A glutamate on a strand of Pontibacillus RNase H gives this site its character: its acidic side chain sits beside a patch of leucines, phenylalanines and other nonpolar residues. The binder is a 90-residue minibinder that meets this surface mainly through the loop between its first two helices. All structures and binding effects described here are computed, and none has been measured.

Target sequence: MTNHEQIKDEIYALETKLLKPEIRASRDELDQLIADDFWEFGSSGESFGKENVLERLPKVKRAEGFSVSDFDARLLASDVVLTTFKTYKASKDQHALRSSIWKKNNGHWQMTFHQGTLIVQ

Starting binder: QSLTIEEMAEAFYENFQFPYIGMDSLEFEAAELFEEIYELSEGGEVAEKVQEALEKYIKSGDPEDLEALIEALEELLEELEAENEKKKKQ

Backbone model:
Amino acid sequence: MTNHEQIKDEIYALETKLLKPEIRASRDELDQLIADDFWEFGSSGESFGKENVLERLPKVKRAEGFSVSDFDARLLASDVVLTTFKTYKASKDQHALRSSIWKKNNGHWQMTFHQGTLIVQ
Amino acid sequence: QSLTIEEMAEAFYENFQFPYIGMDSLEFEAAELFEEIYELSEGGEVAEKVQEALEKYIKSGDPEDLEALIEALEELLEELEAENEKKKKQ
């Protein structure tokens, strides 16, 4: 397994970890995975910083489900990874294209940016 | 078919407008209202106005329908608080 394949596998595990109900319910787990300078552009046109995530996401006590496909990770620098992937939410028959930027801070990968774009058919 | 508050909350969460980890303000406001109503009713209440607004929002995805759902939830919360005040006075 090449070094790039190891990083891709590691980042895939971290990206999918954020989708787990027990992780999304834990402020402490989220705090470790999300960079302090995190920013998300939501499909609604609203944008979100880290405190939005930490304050709001753990308070939603219901499981959410969607699946990930077409995952790719590109090493942009030794400490910066761009992910691209597709998600599907079956309850609404909704597909989205997504990207995240992960940055290595003090030996740990943290998400510093995310944007989702709804696929309209 | 009539849904309980618990069943309506579950349907609402299944139909979130694709948050990744951030959460839209209107969706969060609705989620908080569902939790407050659940605390007062133990999730067993049936509320026709809330169910109608929820079903409309689920079908449309429109922000205006989410605002209407929030208004219906606020009305239900006021009703439940008033009922609890009557029970305390008995």
């Amino acid at each position: 397994m090449t070094n790039h394949e190891q990083i891709k596998d590691e980042i895939y595990a971290l990206e999918t970890k954020l989708l787990k109900p027990e992780i999304r319910a834990s402020r402490d787990e989220l705090d470790q995975l999300i960079a302090d300078d995190f920013w998300e552009f939501g499909s609604s046109g609203e944008s979100f910083g880290k405190e939005n995530v930490l304050e709001r996401l753990p308070k939603v006590k219901r499981a959410e489900g969607f699946s990930v496909s077409d995952f790719d990770a590109r090493l942009l620098a030794s400490d910066v990874v761009l992910t691209t992937f597709k998600t599907y939410k079956a309850s609404k028959d909704q597909h989205a294209l997504r990207s995240s930027i992960w940055k290595k801070n003090n030996g740990h990968w943290q998400m510093t940016f995310h944007q989702g774009t709804l696929i309209v058919q | 078919q009539s849904l309980t508050i618990e069943e309506m909350a579950e349907a609402f969460y299944e139909n979130f407008q694709f948050p990744y980890i951030g959460m839209d303000s209107l969706e969060f406001e609705a989620a908080e209202l569902f939790e407050e109503i659940y605390e007062l009713s133990e999730g067993g209440e049936v509320a026709e106005k809330v169910q109608e607004a929820l079903e409309k929002y689920i079908k449309s995805g429109d922000p205006e329908d989410l605002e209407a759902l929030i208004e219906a939830l606020e009305e239900l919360l006021e009703e439940l608080e008033a009922e609890n005040e009557k029970k305390k006075k008995q």

That glutamate, target E40, hydrogen bonds to the backbone of binder I21 and G22. The side chains of binder Y20, I21 and M23 lie against the nonpolar surface, while Y13 on helix 1 and F28 on helix 2 touch the target between R56 and R62. Each variant is built on the working design, the best so far, and compared with it.

The first variant combines N15D and E35Q. Binder N15, on helix 1, rests against target K92, and E35, on helix 2, forms a salt bridge with target R62. The pair is predicted to be harmless but no improvement, and is not kept. D15 gains a salt bridge to K92, Q35 lets go of the target, and binder E14 loses a backbone hydrogen bond to target K89. The gain and losses may cancel.

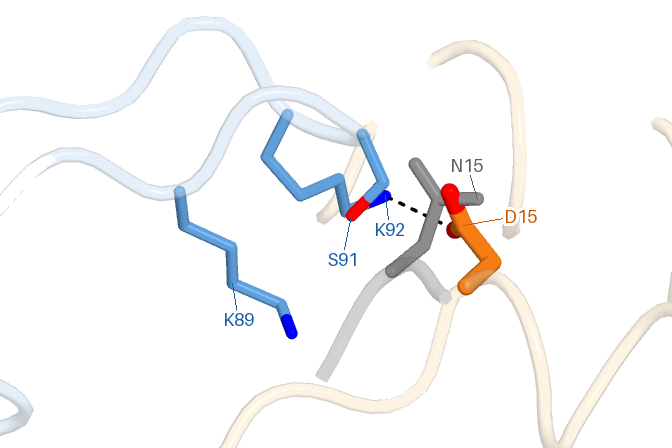
N15D beside target K89, S91 and K92, with the old side chain in gray, the new one in orange and target residues in blue. In every panel, a dashed line is a polar contact in that particular model; the discussion ignores those that don't recur across predictions.

E14A and F18N come together. On helix 1, E14 makes backbone hydrogen bonds to target K89 and S91, and in the loop F18 leans on K89. This variant outperforms the start in silico and becomes the working design. A14 only grazes the target, but N18 hydrogen bonds to target E40 and the S43 backbone while lying against G42 and F48. Binder P19 also reaches target F66, although a few contacts lapse, including the I21 backbone bond to E40. A small amide plausibly suits this polar stretch better than a phenyl ring, but neither change can be credited alone.

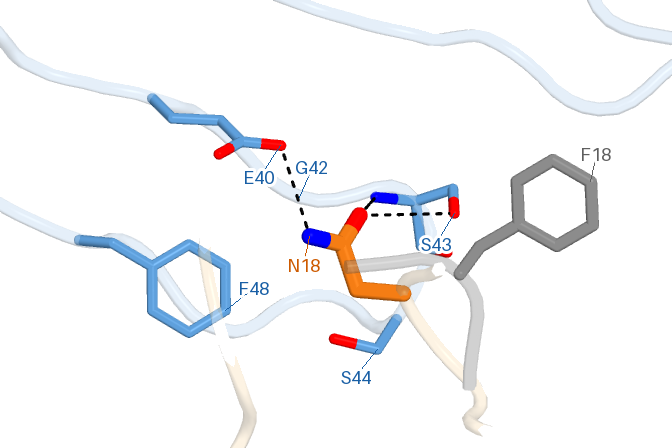
F18N near target E40, G42, S43 and F48, with the old binder laid onto the new pose.

Y20V replaces a loop tyrosine that hydrogen bonds to target E15, nestles against L19, F85, R98 and H114, and makes a backbone bond to R24. The change is expected to hurt badly. The binder can no longer be placed reliably on the target, probably because valine is too short to fill this pocket and has no hydroxyl for E15.

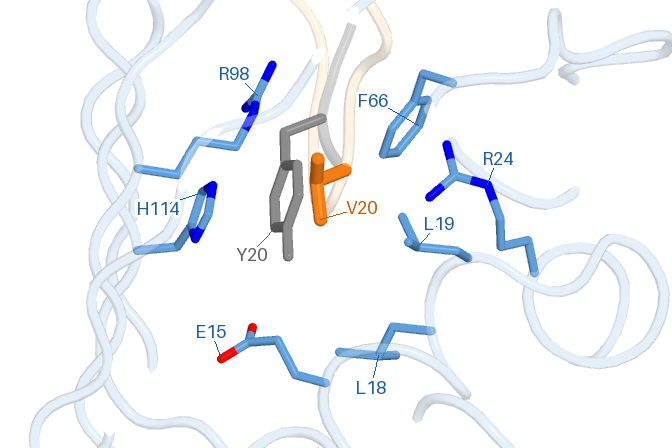
Y20V among target E15, L19, R24, R98 and H114.

Y13F removes the hydroxyl from a helix 1 ring that lies on target V60 and R62. It is predicted to be harmless, and with nothing gained, tyrosine stays. Phenylalanine touches the same residues, which suggests that the ring provides the contact here.

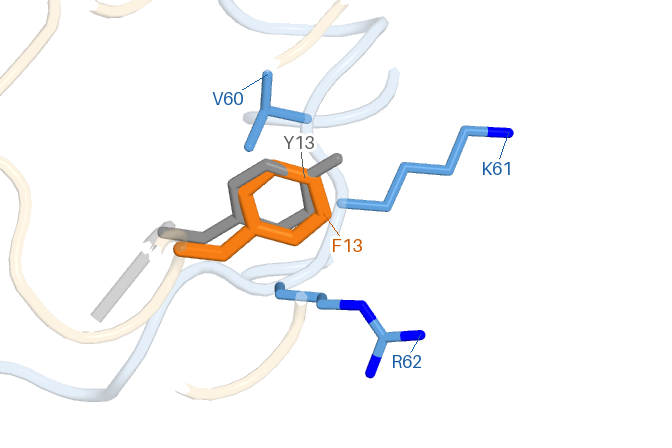
Y13F next to target V60, K61 and R62.

G22T adds a side chain to the loop glycine whose backbone bonds to target E40. The variant underperforms in silico. Threonine presses on target F48 and V53, the E40 bond disappears, and binder I21 and M23 both lose touch with target L57. Making room for the side chain seems to displace its neighbors.

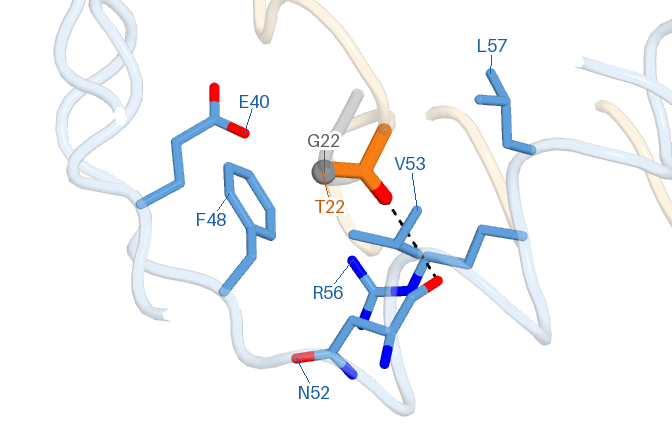
G22T with target E40, F48, V53 and L57.

G22Y puts an aromatic ring at the same position, where glycine offers target E40 only its backbone. It is predicted to be very harmful. No dependable bound arrangement emerges, so there are no new contacts to read, but the ring is likely too large for the space.

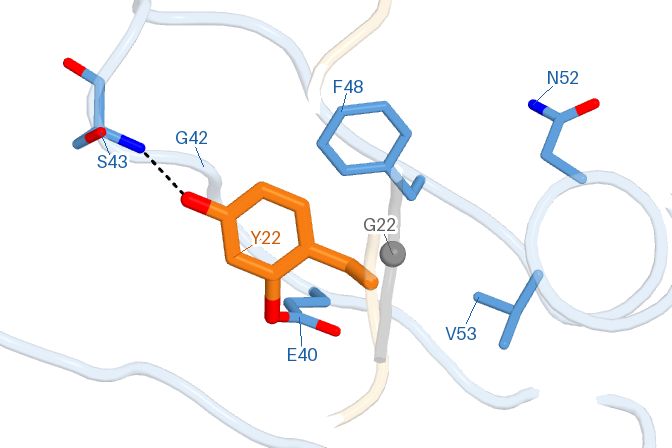
G22Y amid target E40, G42, F48 and V53.

The next variant pairs D24V with A31N. Loop residue D24 hydrogen bonds to target S44 and sits against the like-charged E46, while A31 on helix 2 just brushes target V60. Together the changes are expected to hurt severely. The binder shifts: V24 settles on target F48, V53 and R56, N31 finds no lasting partner, and binder S25 loses its backbone bond to target E46. Valine may draw the loop toward nonpolar surface and out of register, though A31N could share the blame.

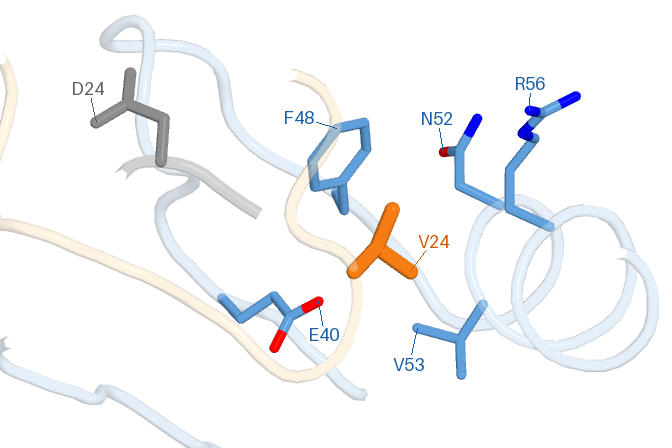
D24V near target F48, V53 and R56, with the old binder superimposed on the new pose.

G22V gives a small, branched side chain to the glycine that bonds to target E40. The change is predicted to be harmful. Valine keeps that backbone bond and touches target F48, N52, V53 and R56, but binder I21 moves from target L57 toward E40, M111 and H114, and binder N18 leaves target F48. Since the bond survives, crowding of the loop is the likelier common explanation at this position. Added contacts need not mean a better fit.

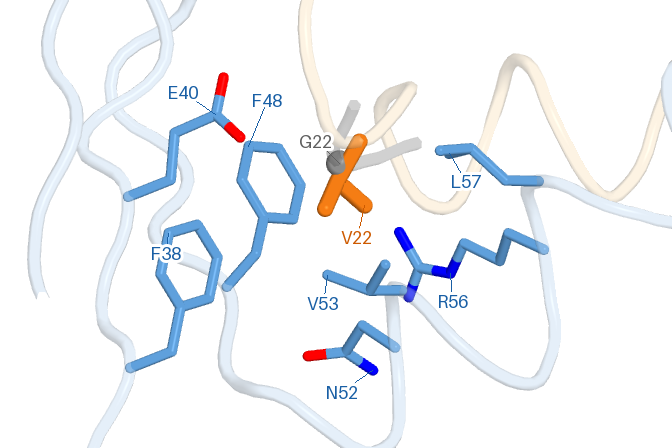
G22V surrounded by target E40, F48, N52, V53 and R56.

Y20Q puts a flexible amide in place of the ring that lies against target L19 and F85 and bonds to E15. It underperforms in silico by a wide margin, and the binder's placement becomes uncertain. Glutamine can hydrogen bond and valine is nonpolar, yet neither substitutes, so the pocket probably needs the reach and broad, flat surface of tyrosine.

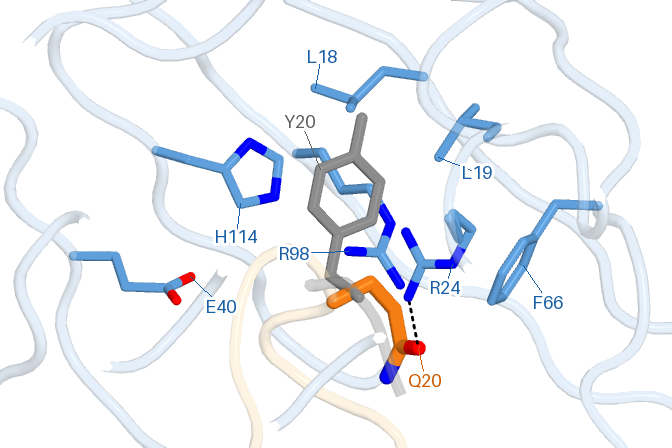
Y20Q among target L19, R24, R98 and H114.

G22M places a long, unbranched side chain where glycine makes its backbone bond to target E40. The variant is expected to hurt considerably, and the binder settles into no reliable position. Methionine's flexibility apparently cannot make up for its size. It and tyrosine fare worse than the smaller threonine and valine, which points to a tight space.

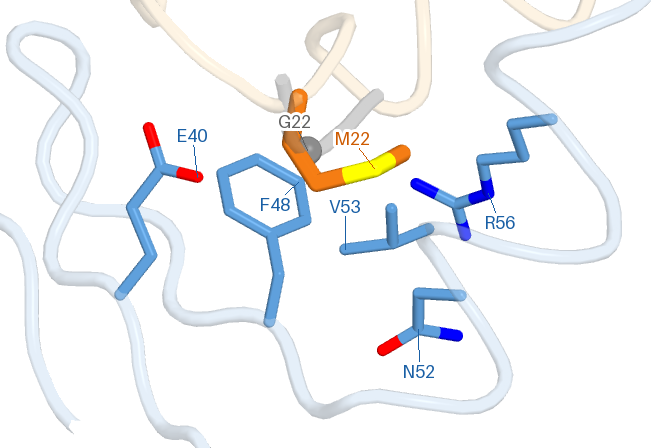
G22M beside target E40, F48, N52, V53 and R56.

F28L alters the helix 2 residue that lies across target R56 and K59. In silico, this variant greatly underperforms the working design. Leucine still touches both residues, so the contacts do not explain the result. One possibility is that a flat ring covers the long arginine and lysine side chains better.

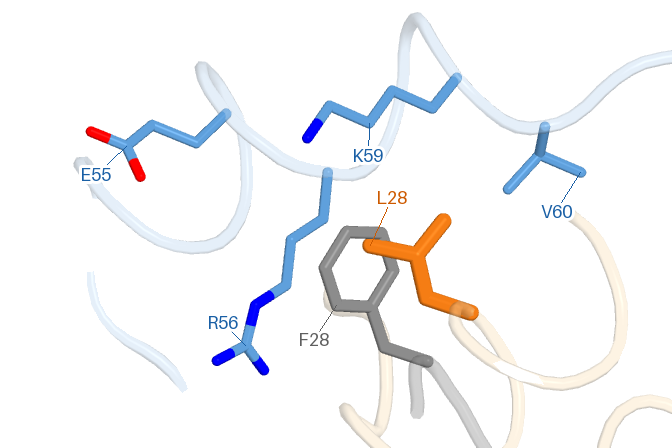
F28L against target E55, R56, K59 and V60.

P19N replaces a loop proline that contacts target F66 and K89 and makes a backbone hydrogen bond to R24. It is predicted to be helpful and joins the working design. N19 lies on target F48 and hydrogen bonds to S44 and to the backbone of S43 and S44. Binder N18 gives up F48 but gains contacts with target S43, K89 and Q94. Unlike proline, asparagine can donate hydrogen bonds, which likely suits the target's serine loop.

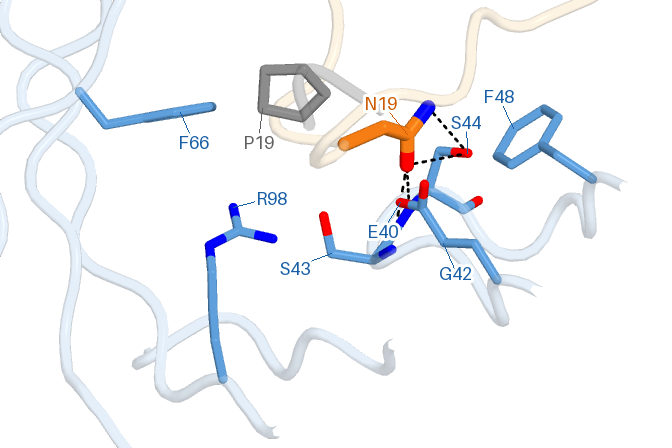
P19N with target S43, S44, F48 and F66.

E10D shortens a helix 1 glutamate that rests on target R62 and forms a salt bridge with it. The variant performs about level with the working design in silico and is set aside. Aspartate loses the packing but keeps the salt bridge, so the extra length appears to matter little.

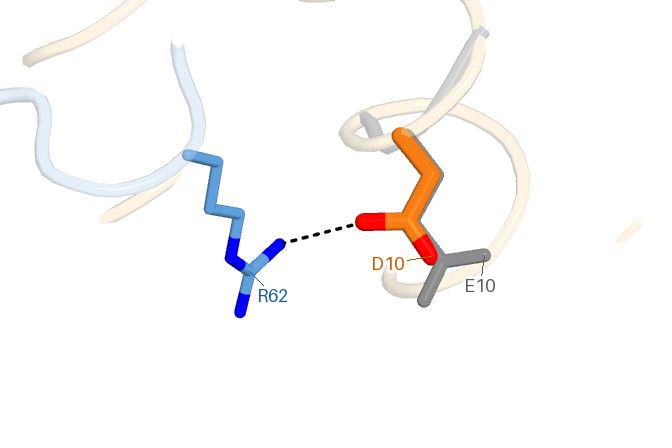
E10D facing target R62.

Y13W and F16Y enlarge two binder rings: Y13 touches target V60 and R62, and F16, in the loop, touches V60. The combination is predicted to be harmful. Both new rings keep those partners and Y16 adds target A63, but binder N18 loses its hydrogen bond to target R98 and its contact with L118, and binder S25 loses its backbone bond to target E46. Extra bulk may disturb the loop from a distance, though which change is responsible is unclear.

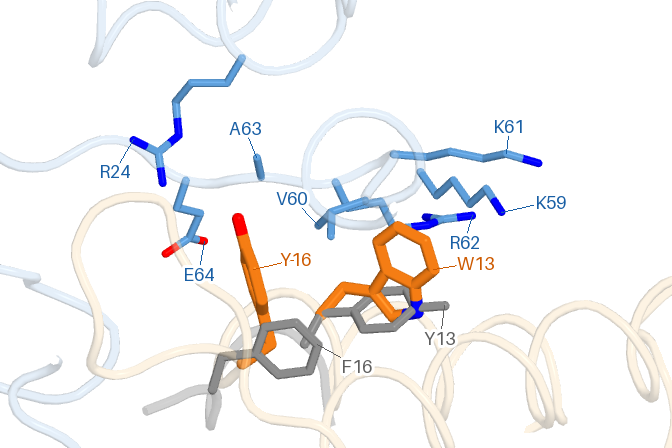
Y13W and F16Y around target V60, R62 and A63.

M23I changes a loop methionine that lies against target R56, L57 and V60 and makes a backbone bond to R56. It is expected to help, and the working design takes it on. Isoleucine has the same partners, while binder Y13 now reaches target A63 and binder F16 and Q17 form backbone bonds to target K89. The branched, less flexible side chain may steady the loop while preserving the nonpolar contact.

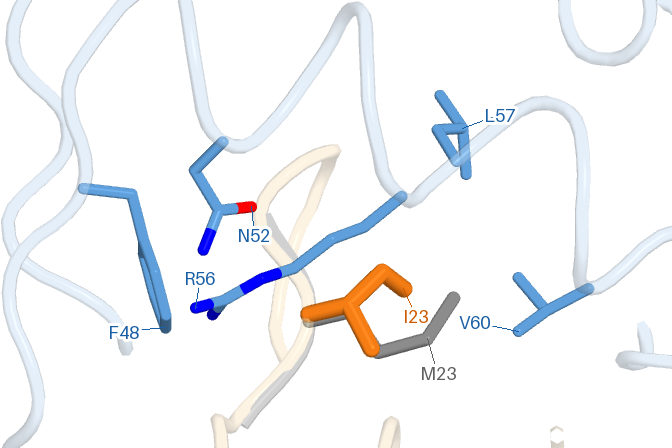
M23I against target R56, L57 and V60.

F16M arrives with G61E. Binder F16 now covers target V60 and A63 and bonds through its backbone to K89, whereas binder G61, in another loop, has no persistent contact. The pair is predicted to be harmless, without benefit, and is not carried forward. M16 retains only V60, binder Y13 and Q17 lose their recent gains, and E61 forms a salt bridge with target K92. That bridge may offset the losses, or both changes may matter little.

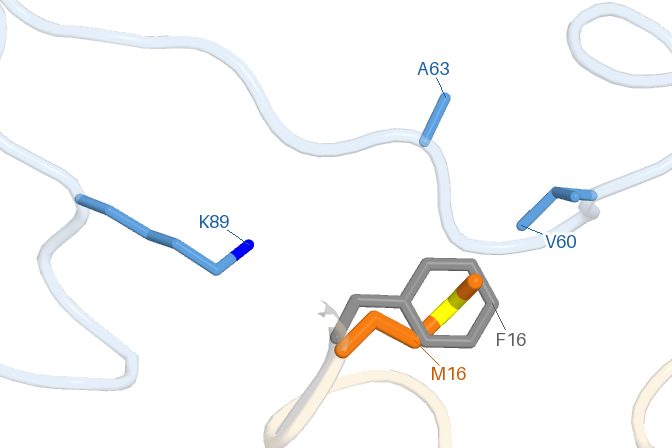
F16M near target V60, A63 and K89.

I23R and D24K place adjacent positive charges in the loop. Before the changes, I23 sits on target R56, L57 and V60, and D24 bonds to target S44 close to E46. The variant strongly underperforms in silico. Binder R23 keeps the packing and pairs with target E64, but comes close to the like-charged target R24. Binder K24 rests on target E46 and F48 without the S44 bond. Repulsion, the missing bond or charge on a nonpolar patch could each contribute.

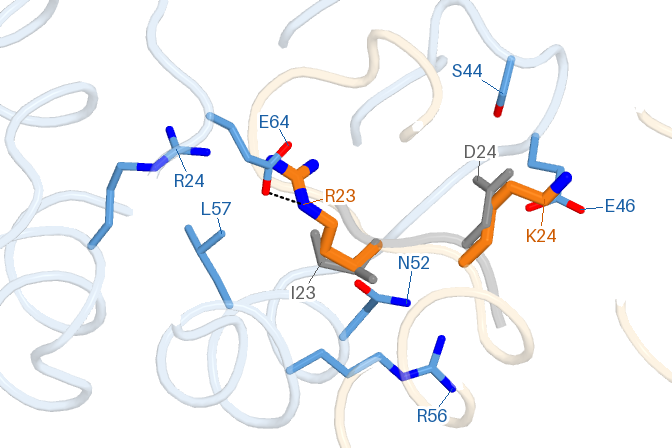
I23R and D24K with target R24, S44, E46, R56 and E64.

E6D trims a helix 1 residue that has no regular partner on the target. It is expected to neither help nor hurt, so glutamate remains. Aspartate is equally unengaged, which probably explains the indifference, although a few contacts come and go elsewhere.

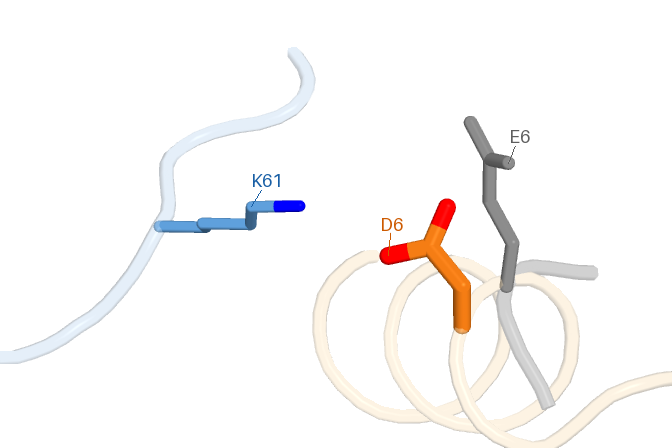
E6D shown with target K61.

N19R replaces the asparagine that lies on target G42 and F48 and hydrogen bonds to S43 and S44. The change is predicted to be highly harmful. Arginine forms a salt bridge with target E64 instead, and the binder shifts, with Y13 and F16 leaving target A63 and A14 losing its backbone bond to target S91. A long, charged side chain apparently cannot replace the close fit to the serine loop.

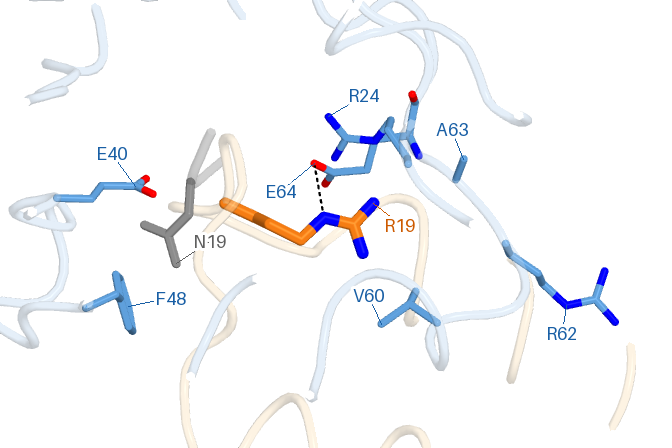
N19R among target E40, F48, A63 and E64.

The best design overall is the working design reached with M23I, which also carries E14A, F18N and P19N. It far outperforms the start in silico, and its interface is predicted with confidence.

Final binder: QSLTIEEMAEAFYANFQNNYIGIDSLEFEAAELFEEIYELSEGGEVAEKVQEALEKYIKSGDPEDLEALIEALEELLEELEAENEKKKKQ

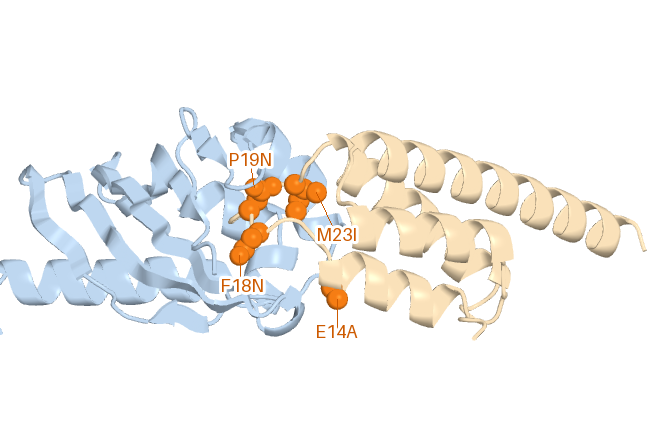
The whole final complex, with the target in pale blue, the binder in pale orange and the side chains that differ from the start as orange spheres.

The predictions favor a binder whose loop, from position 18 to 24, carries the interface. They favor tyrosine at 20 to fill the pocket by target L19 and F85 and reach E15, and glycine at 22, where every side chain tried is expected to hurt. Asparagine suits 19, facing target S43 and S44, and probably 18, although that change came only with E14A. Isoleucine is preferred at 23, against target L57 and V60. Binder I21 fills a nonpolar patch but was never varied, and D24 seems worth keeping for its bond to target S44, though it was only replaced alongside other changes. Outside the loop, the predictions favor phenylalanine at 28 and accept tyrosine or phenylalanine at 13.

They argue against shrinking the side chains at binder 20 or 28, adding bulk at 22, enlarging 13 and 16 together, and putting long positive residues into the loop. None of the variants with a new salt bridge to target K92 or E64 comes out ahead, so a close fit of the loop appears to count for more than extra charge pairs.